Engineer: An arginine on a target loop sits between the two chains of our antibody Fv. The target is a BetR N-terminal domain-containing transcription regulator from Bifidobacterium.

Target sequence: MNYLSLNKLAVSNIRALLGARRESIEALAGATKIPLSTLKRRLLNKSPFTLEEIEQIAKHFAVAASDLISPSIAIPALAEGKVA

Starting Fv: VH: QVQLQQSDAELVKPGASVKISCKASGYIFTLDIIHWAKQKPEQGLEWIGYIFPYSGLRKYNEKFKGKATLTADKSSSTAYMQLNSLTSEDSAVYFCKRHMQKHWGQGTTLTVSS VL: DIQMTQSPASLSVSVGETVTITCRASENLYGSLAWYQQKQGKSPQLLVYAAKKLEDGVPSRFSGSGSGTQYSLKINSLQSEDFGSYYCQHYYLGEETFGGGTRLEIK

Predicted starting complex, target first:
């Protein structure tokens, strides 16, 4: 059984939300005050998100922090063809 | 087919309240933000605010705080905007729309007659 | 909070001409800018999002450009169906503030 890291789930969900909102990584960095270079490393799976970063990103998207670190069942419309 | 169907035009008296509906179909209602906008005759568009039906979170343009109240009913896939204490300045066409999607509601004309 | 200034307020032009409409924001939008076309009596229709990306079904004679605080919509080889009103609109921080609009009329 392959265990997906919570961080890989967060990357996937955040990318899906960026797509659904038609929002750039640069805009997310500006809105959350996470340095752009840091956010890019997170989204490339090169370093893990901190809990504080997850909280700020969830607040920005108006979702629960738990939504970002779980399978995308709670956001099925974001898995439609538009994002992918 | 994605559709946002707004309620019919309203003719109301000053001081009254009105509730405009926006019924969504063709997508999962809870997963997109719904925005509302106002357009007075031959004038530009003004953003009123949004509601995210998933979380119930709302955000208002400061100009419309106290004037507009945004709600959503998940079971009927319908967003609502209530406008209070109506004056002639509230006479306009009001639109609902999904966040950054191509189609808007058809608009609801509100006429506040003195 | 973010102020949007759109120019010109109106234009009289002929079919076949090229038109540029500009939009300036008081703060960096990070490309979170859209352009809409509105025909009289109709709801606005999305033309461009993310400053430069053309919405599906929009003719390629429309193009968006810009970054930071300065953005433009260009219409090459104007067609008769392109007359109407045009609005820029930012969607940074979840808000949707519109520019004042540009009325594009037949000369």
């Amino acid at each position: 059984m392959n265990y997906l890291s919570l961080n890989k789930l967060a990357v996937s969900n955040i990318r899906a939300l960026l797509g659904a909102r038609r929002e750039s990584i640069e805009a997310l960095a500006g809105a959350t005050k996470i340095p752009l270079s840091t956010l890019k490393r997170r989204l490339l799976n090169k370093s893990p998100f901190t809990l504080e970063e997850i909280e700020q990103i969830a607040k920005h998207f108006a979702v629960a922090a738990s939504d970002l670190i779980s399978p995308s069942i709670a956001i099925p419309a974001l898995a439609e063809g538009k994002v992918a | 087919q994605v559709q946002l169907q707004q309620s019919d035009a309203e003719l109301v008296k000053p001081g009254a309240s009105v509730k405009i509906s926006c019924k969504a179909s063709g997508y999962i209602f809870t997963l997109d933000i719904i925005h509302w906008a106002k357009q007075k005759p031959e004038q530009g568009l003004e953003w009123i605010g949004y509601i995210f039906p998933y979380s119930g979170l709302r955000k208002y343009n400061e100009k419309f705080k106290g004037k507009a109240t945004l709600t959503a009913d998940k079971s009927s896939s319908t967003a609502y905007m209530q406008l209070n204490s109506l004056t002639s300045e509230d006479s306009a066409v009001y639109f609902c729309k999904r966040h950054m999607q191509k189609h808007w509601g058809q608009g609801t004309t509100l006429t506040v007659s003195s | 909070d973010i102020q949007m200034t759109q120019s010109p307020a109106s234009l009289s032009v002929s079919v076949g001409e090229t038109v540029t409409i500009t939009c300036r924001a008081s703060e960096n939008l990070y490309g979170s800018l859209a352009w809409y076309q509105q025909k009289q009596g109709k709801s606005p229709q999305l033309l461009v999002y993310a400053a430069k990306k053309l919405e599906d079904g929009v003719p390629s004679r429309f193009s968006g450009s810009g970054s930071g605080t300065q953005y433009s919509l260009k219409i090459n080889s104007l067609q008769s169906e392109d007359f109407g009103s045009y609005y820029c609109q930012h969607y940074y921080l979840g808000e949707e503030t519109f520019g004042g609009g540009t009325r594009l009329e037949i000369k």

Analyst: That arginine is R22. It meets VH M100, VL Y49 and VL Y91, and forms a salt bridge with VL E55. Numbering runs sequentially along each chain, and residues without VH or VL belong to the target. Every structure and outcome here is computed, not measured.

Engineer: VH H to N at position 99: keep or toss?

Analyst: Toss; predicted binding worsens. In CDR-H3, VH H99 lies against R21 and hydrogen-bonds to its backbone. The smaller asparagine only grazes A20 and R21, apparently unable to replace the ring.

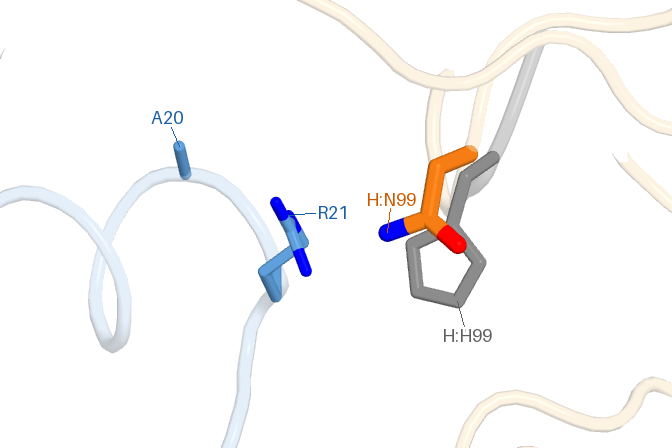
VH H to N at position 99 near A20 and R21, with the old side chain gray, the new orange and target residues blue. Dashes in these pictures mark polar contacts in a single prediction; the discussion ignores those that don't recur across predictions.

Engineer: Does VH Y to W at position 54, with VL Y to G at position 49, outperform the running best?

Analyst: No, it underperforms in the prediction. Tryptophan keeps the hydrogen bond to D67 but trades V63 and A74 for S72 and I73. Glycine removes the ring resting on R22. Either could be responsible.

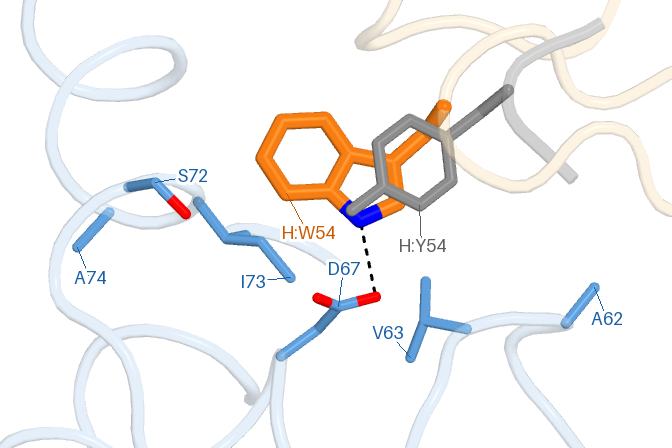
VH Y to W at position 54, with V63, D67, S72, I73 and A74.

Engineer: What happens with VH F to I at position 52 and VH H to Q at position 99?

Analyst: Predicted binding deteriorates sharply. The original rings contact A62 and R21, respectively. The variant has no reliable placement on the target, so its contacts can't be interpreted.

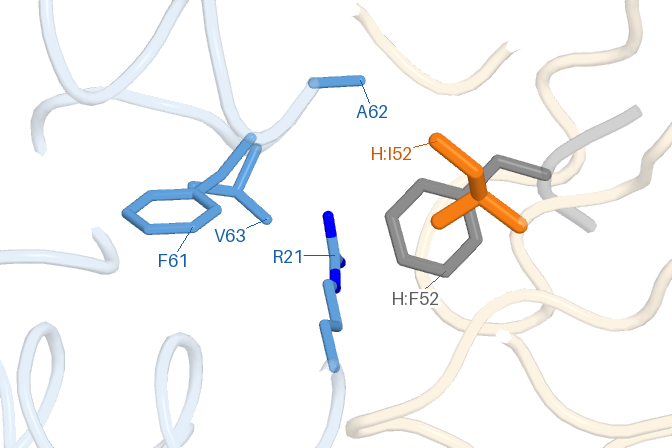
VH F to I at position 52, with R21, F61, A62 and V63.

Engineer: Does VL Y to E at position 92 improve complementarity?

Analyst: No, modelled binding is far worse. This CDR-L3 tyrosine covers A27 and hydrogen-bonds to the A31 backbone. Glutamate hardly reaches A31, the Fv shifts, and contacts from VH F52, VL Y30 and VL L93 are lost. A charge seems a poor match for this alanine-rich helix face.

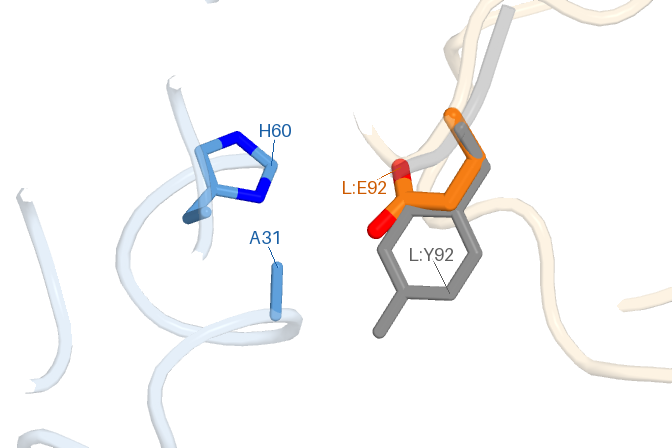
VL Y to E at position 92 near A31 and H60, with the old binder overlaid on the new pose.

Engineer: VH I to E at position 33, plus VL Y to K at position 30: keep or toss?

Analyst: Toss; computed binding worsens. Glutamate swaps packing on R21 for a salt bridge, while lysine retains E26 and A27 but loses G30. VH Q101 gains a hydrogen bond to A20, but those from VH S55 and VH H99 disappear. A new salt bridge doesn't guarantee a net gain.

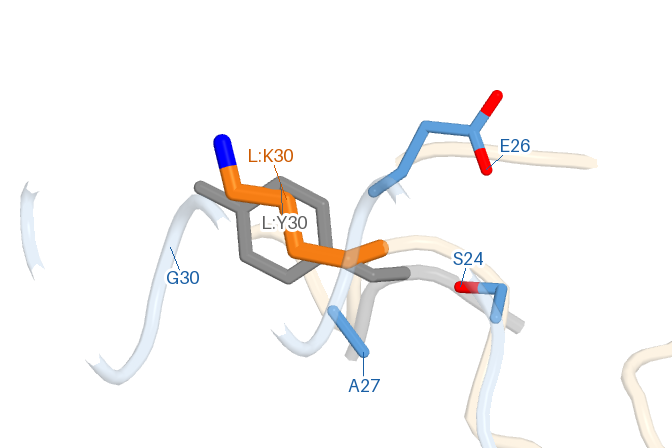
VL Y to K at position 30, with S24, E26, A27 and G30.

Engineer: Does VL Y to T at position 30 beat the running best?

Analyst: No, it is predicted to underperform. This CDR-L1 position keeps its backbone hydrogen bond to S24 and its contact with A27, but loses E26 and G30. VL Y92 and VH S55 lose hydrogen bonds too. A broad ring probably covers this helix better.

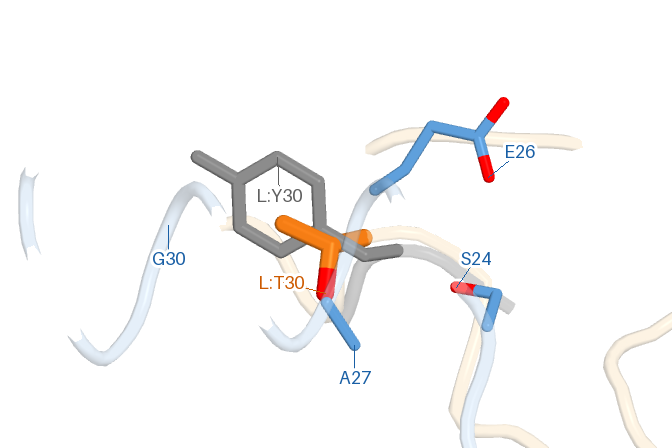
VL Y to T at position 30, with S24, E26, A27 and G30.

Engineer: What happens to binding with VH M to I at position 100?

Analyst: Predicted binding improves, making this the running best. Both residues press against R22 and hydrogen-bond to it through their own backbone, and VL Y92 now reaches G30. The stiffer, branched isoleucine may steady CDR-H3.

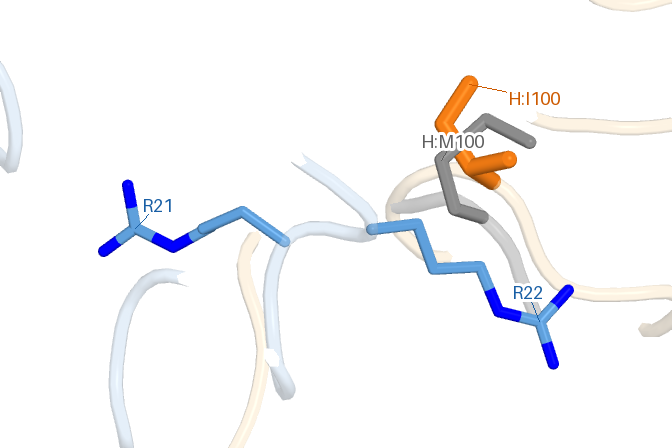
VH M to I at position 100, beside R21 and R22.

Engineer: Do VH L to I at position 31 and VH I to L at position 33 improve the fit?

Analyst: Yes, modelled binding improves, and both carry forward. These CDR-H1 positions still touch A77 and R21, respectively. The nonpolar shapes change, but the contacts don't explain the gain.

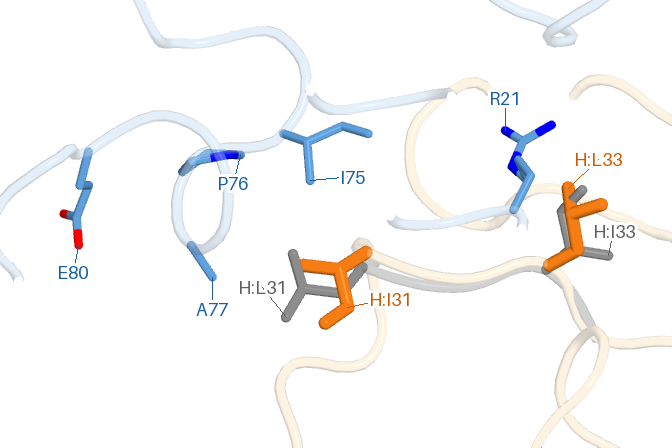
VH L to I at position 31 and I to L at position 33, with R21, I75, P76 and A77.

Engineer: VL Y to H at position 49: keep or toss?

Analyst: Toss; expected binding worsens. Histidine at this framework position still lies against R22 and even adds a hydrogen bond. Tyrosine's larger, electron-rich face may suit the positively charged arginine better.

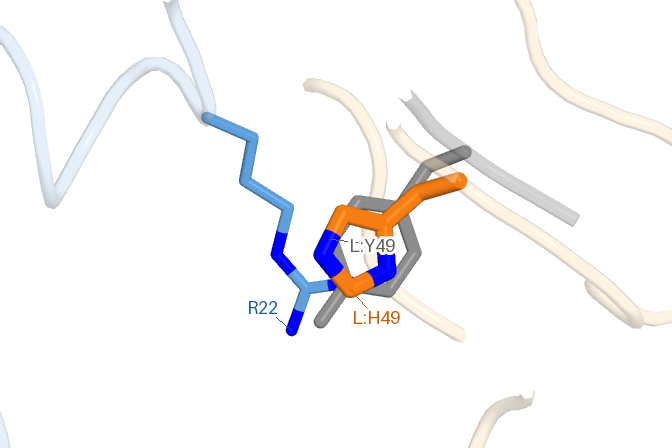
VL Y to H at position 49, beside R22.

Engineer: Does VH I to F at position 28, with VH D to Y at position 32, outperform the running best?

Analyst: No, the prediction is worse. Both positions had little target contact; now phenylalanine meets P76 and E80, and tyrosine meets A20. But the Fv moves, separating VH Y50 from A62 and VH L57 from V63, and breaking VL Y92's hydrogen bond to G30. The added bulk may disturb the wider fit.

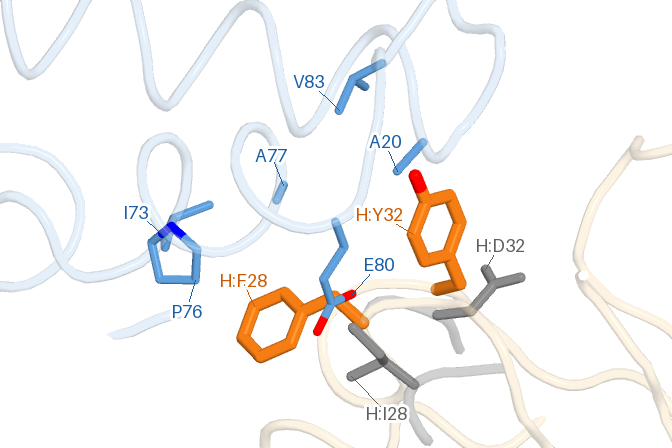
VH I to F at position 28 and D to Y at position 32, with A20, P76 and E80.

Engineer: What happens with VH L to I at position 57 and VL L to G at position 93?

Analyst: Predicted binding improves, so both join the running best. In CDR-H2, isoleucine keeps leucine's contacts with A62 and V63. Glycine gives up packing on A31. It might relax CDR-L3, but neither mutation can be credited alone.

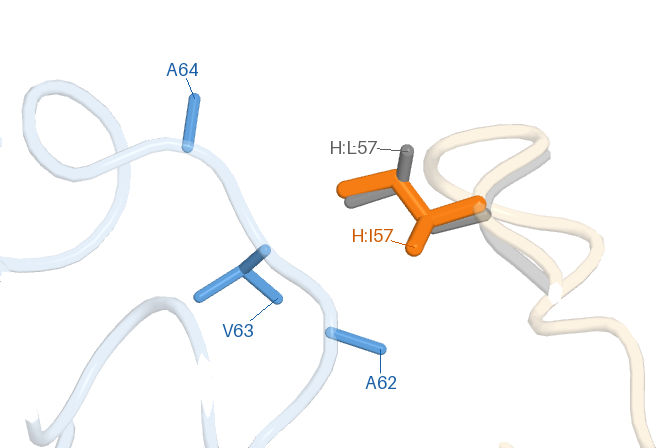
VH L to I at position 57, with A62, V63 and A64.

Engineer: Does VL Y to P at position 92 improve complementarity?

Analyst: No, computed binding worsens. Tyrosine now spans A27, G30 and A31, hydrogen-bonding to the backbone of the latter two. Proline has neither the reach nor the hydroxyl, and merely brushes H60.

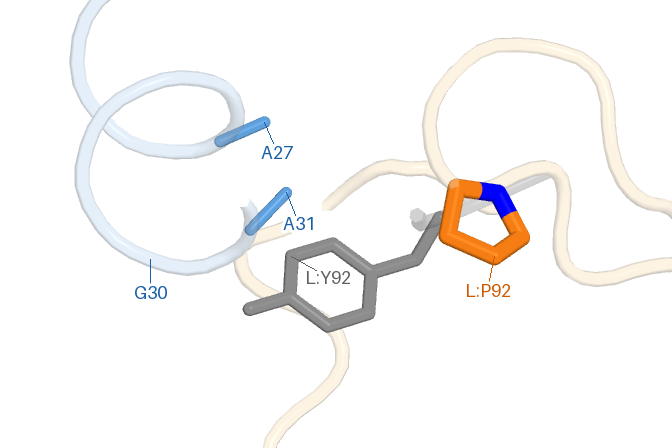
VL Y to P at position 92, with A27, G30 and A31.

Engineer: VL Y to W at position 49: keep or toss?

Analyst: Either; predicted binding is about the same, and tyrosine stays. Tryptophan also rests on R22, while VH Y54 picks up I75. This fits a preference for a large aromatic face.

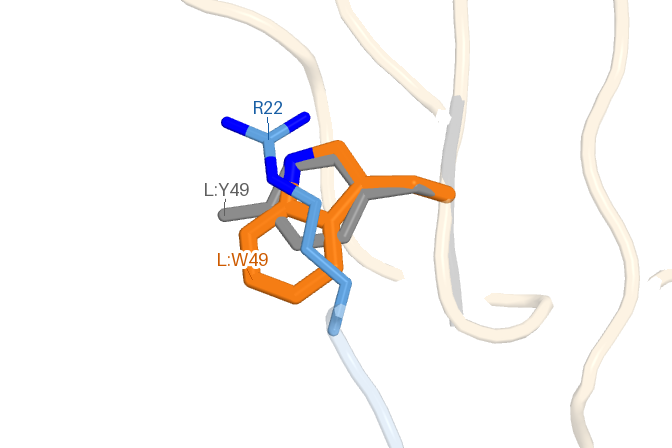
VL Y to W at position 49, beside R22.

Engineer: Does VH D to L at position 32, with VH I to Q at position 100, beat the running best?

Analyst: No, they perform alike in the prediction, so neither mutation stays. Leucine makes fuller contact with A20. Glutamine keeps the backbone hydrogen bond to R22 but loses the packing. The effects may cancel.

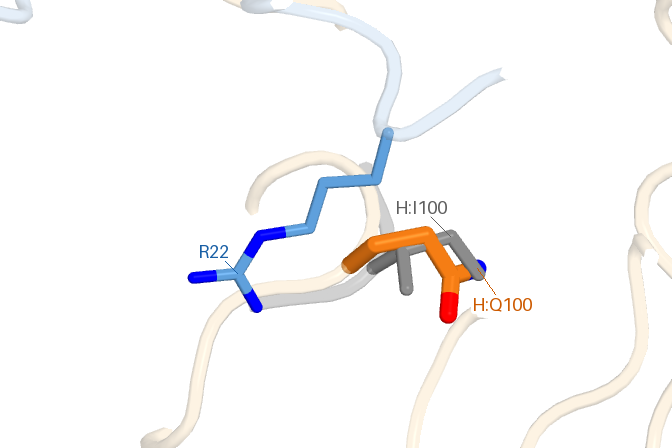
VH I to Q at position 100, beside R22.

Engineer: What happens with VH I to T at position 100 and VL Y to I at position 92?

Analyst: Modelled binding deteriorates. Threonine likewise retains only the backbone bond to R22. Isoleucine loses tyrosine's hydrogen bonds and scarcely meets A27. That echoes the earlier VL Y92 rounds, though threonine may contribute.

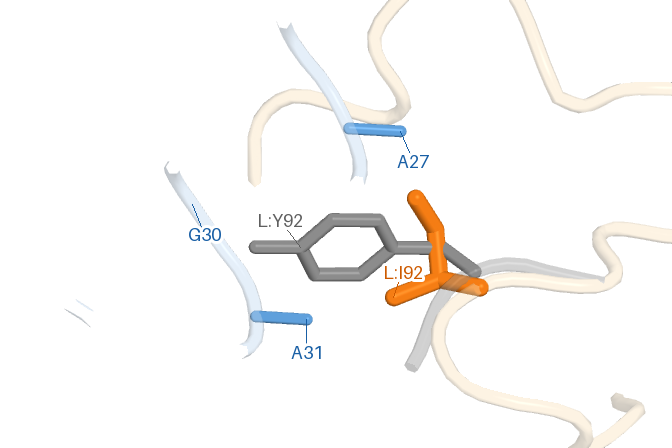
VL Y to I at position 92, with A27, G30 and A31.

Engineer: Do VH F to L at position 52 and VL Y to M at position 49 improve the fit?

Analyst: No, predicted binding is much worse. Methionine still contacts R22, without an aromatic face. Leucine largely lets go of A62 and V63, and VH Y50, VH Y54 and VH I57 lose contacts there too. Phenylalanine may organize this cluster, though it is never changed alone.

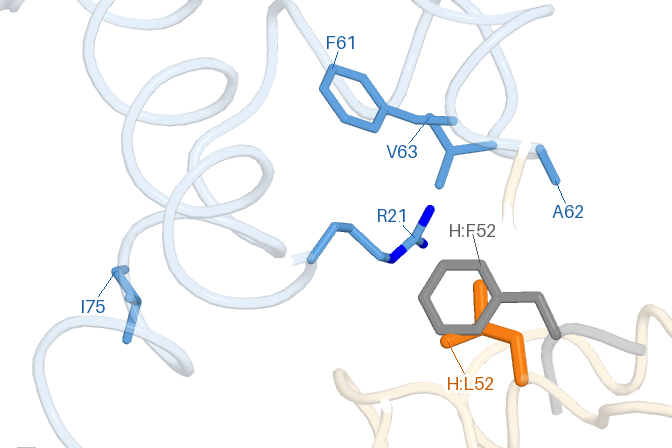
VH F to L at position 52, with R21, A62 and V63.

Engineer: VH I to M at position 57, plus VH Q to W at position 101: keep or toss?

Analyst: Either; expected binding is about level, so the running best stands. Methionine preserves the A62 and V63 contacts. Glutamine only skimmed R22, whereas tryptophan lies against K82, which also gains a salt bridge with VH D32 and a hydrogen bond with VH H99. These additions bring no evident benefit.

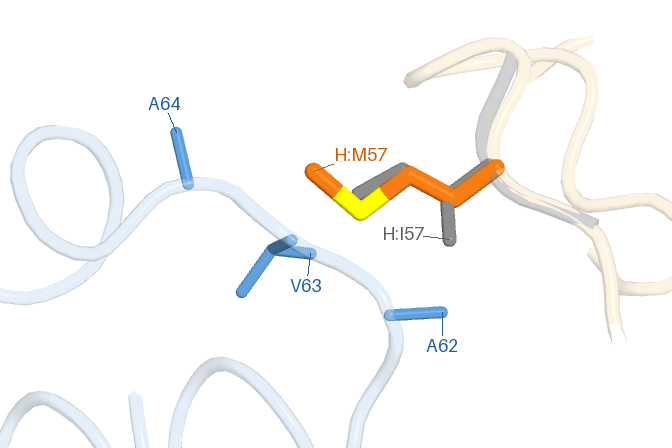
VH I to M at position 57, with A62, V63 and A64.

Engineer: Which design is best overall?

Analyst: The one carrying VH I31, VH L33, VH I57, VH I100 and VL G93. It is predicted to bind far better than the start, with a confidently modelled interface.

Final Fv: VH: QVQLQQSDAELVKPGASVKISCKASGYIFTIDLIHWAKQKPEQGLEWIGYIFPYSGIRKYNEKFKGKATLTADKSSSTAYMQLNSLTSEDSAVYFCKRHIQKHWGQGTTLTVSS VL: DIQMTQSPASLSVSVGETVTITCRASENLYGSLAWYQQKQGKSPQLLVYAAKKLEDGVPSRFSGSGSGTQYSLKINSLQSEDFGSYYCQHYYGGEETFGGGTRLEIK

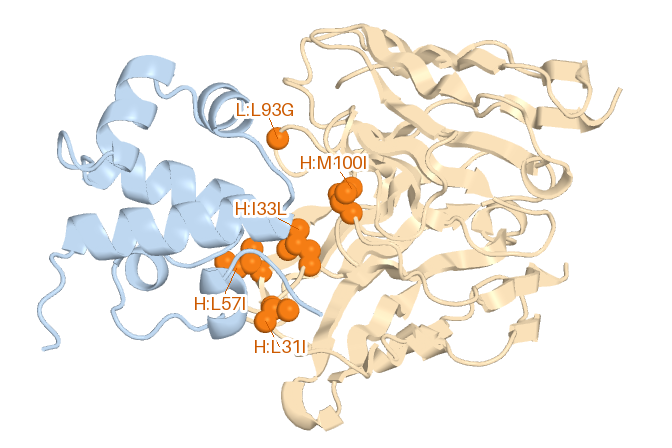
The final complex, with the target pale blue, the binder pale orange and side chains that differ from the start as orange spheres.

Engineer: What does this target want from a binder?

Analyst: Around R22, the predictions favor a large aromatic at VL 49 and isoleucine at VH 100, alongside the salt bridge from VL E55 and hydrogen bond from VL Y91, both left unmutated. At R21, they favor histidine at VH 99, with nonpolar VH L33 nearby. The helix face from E26 to A31 suits tyrosines at VL 30 and VL 92. The patch at A62, V63 and D67 appears to suit a cluster of VH F52, VH Y54 and a nonpolar side chain at VH 57.

The predicted gains come mostly from reshaping aliphatic side chains while preserving those rings. The predictions argue against replacing the rings with smaller or charged residues, or adding peripheral contacts that displace the central ones.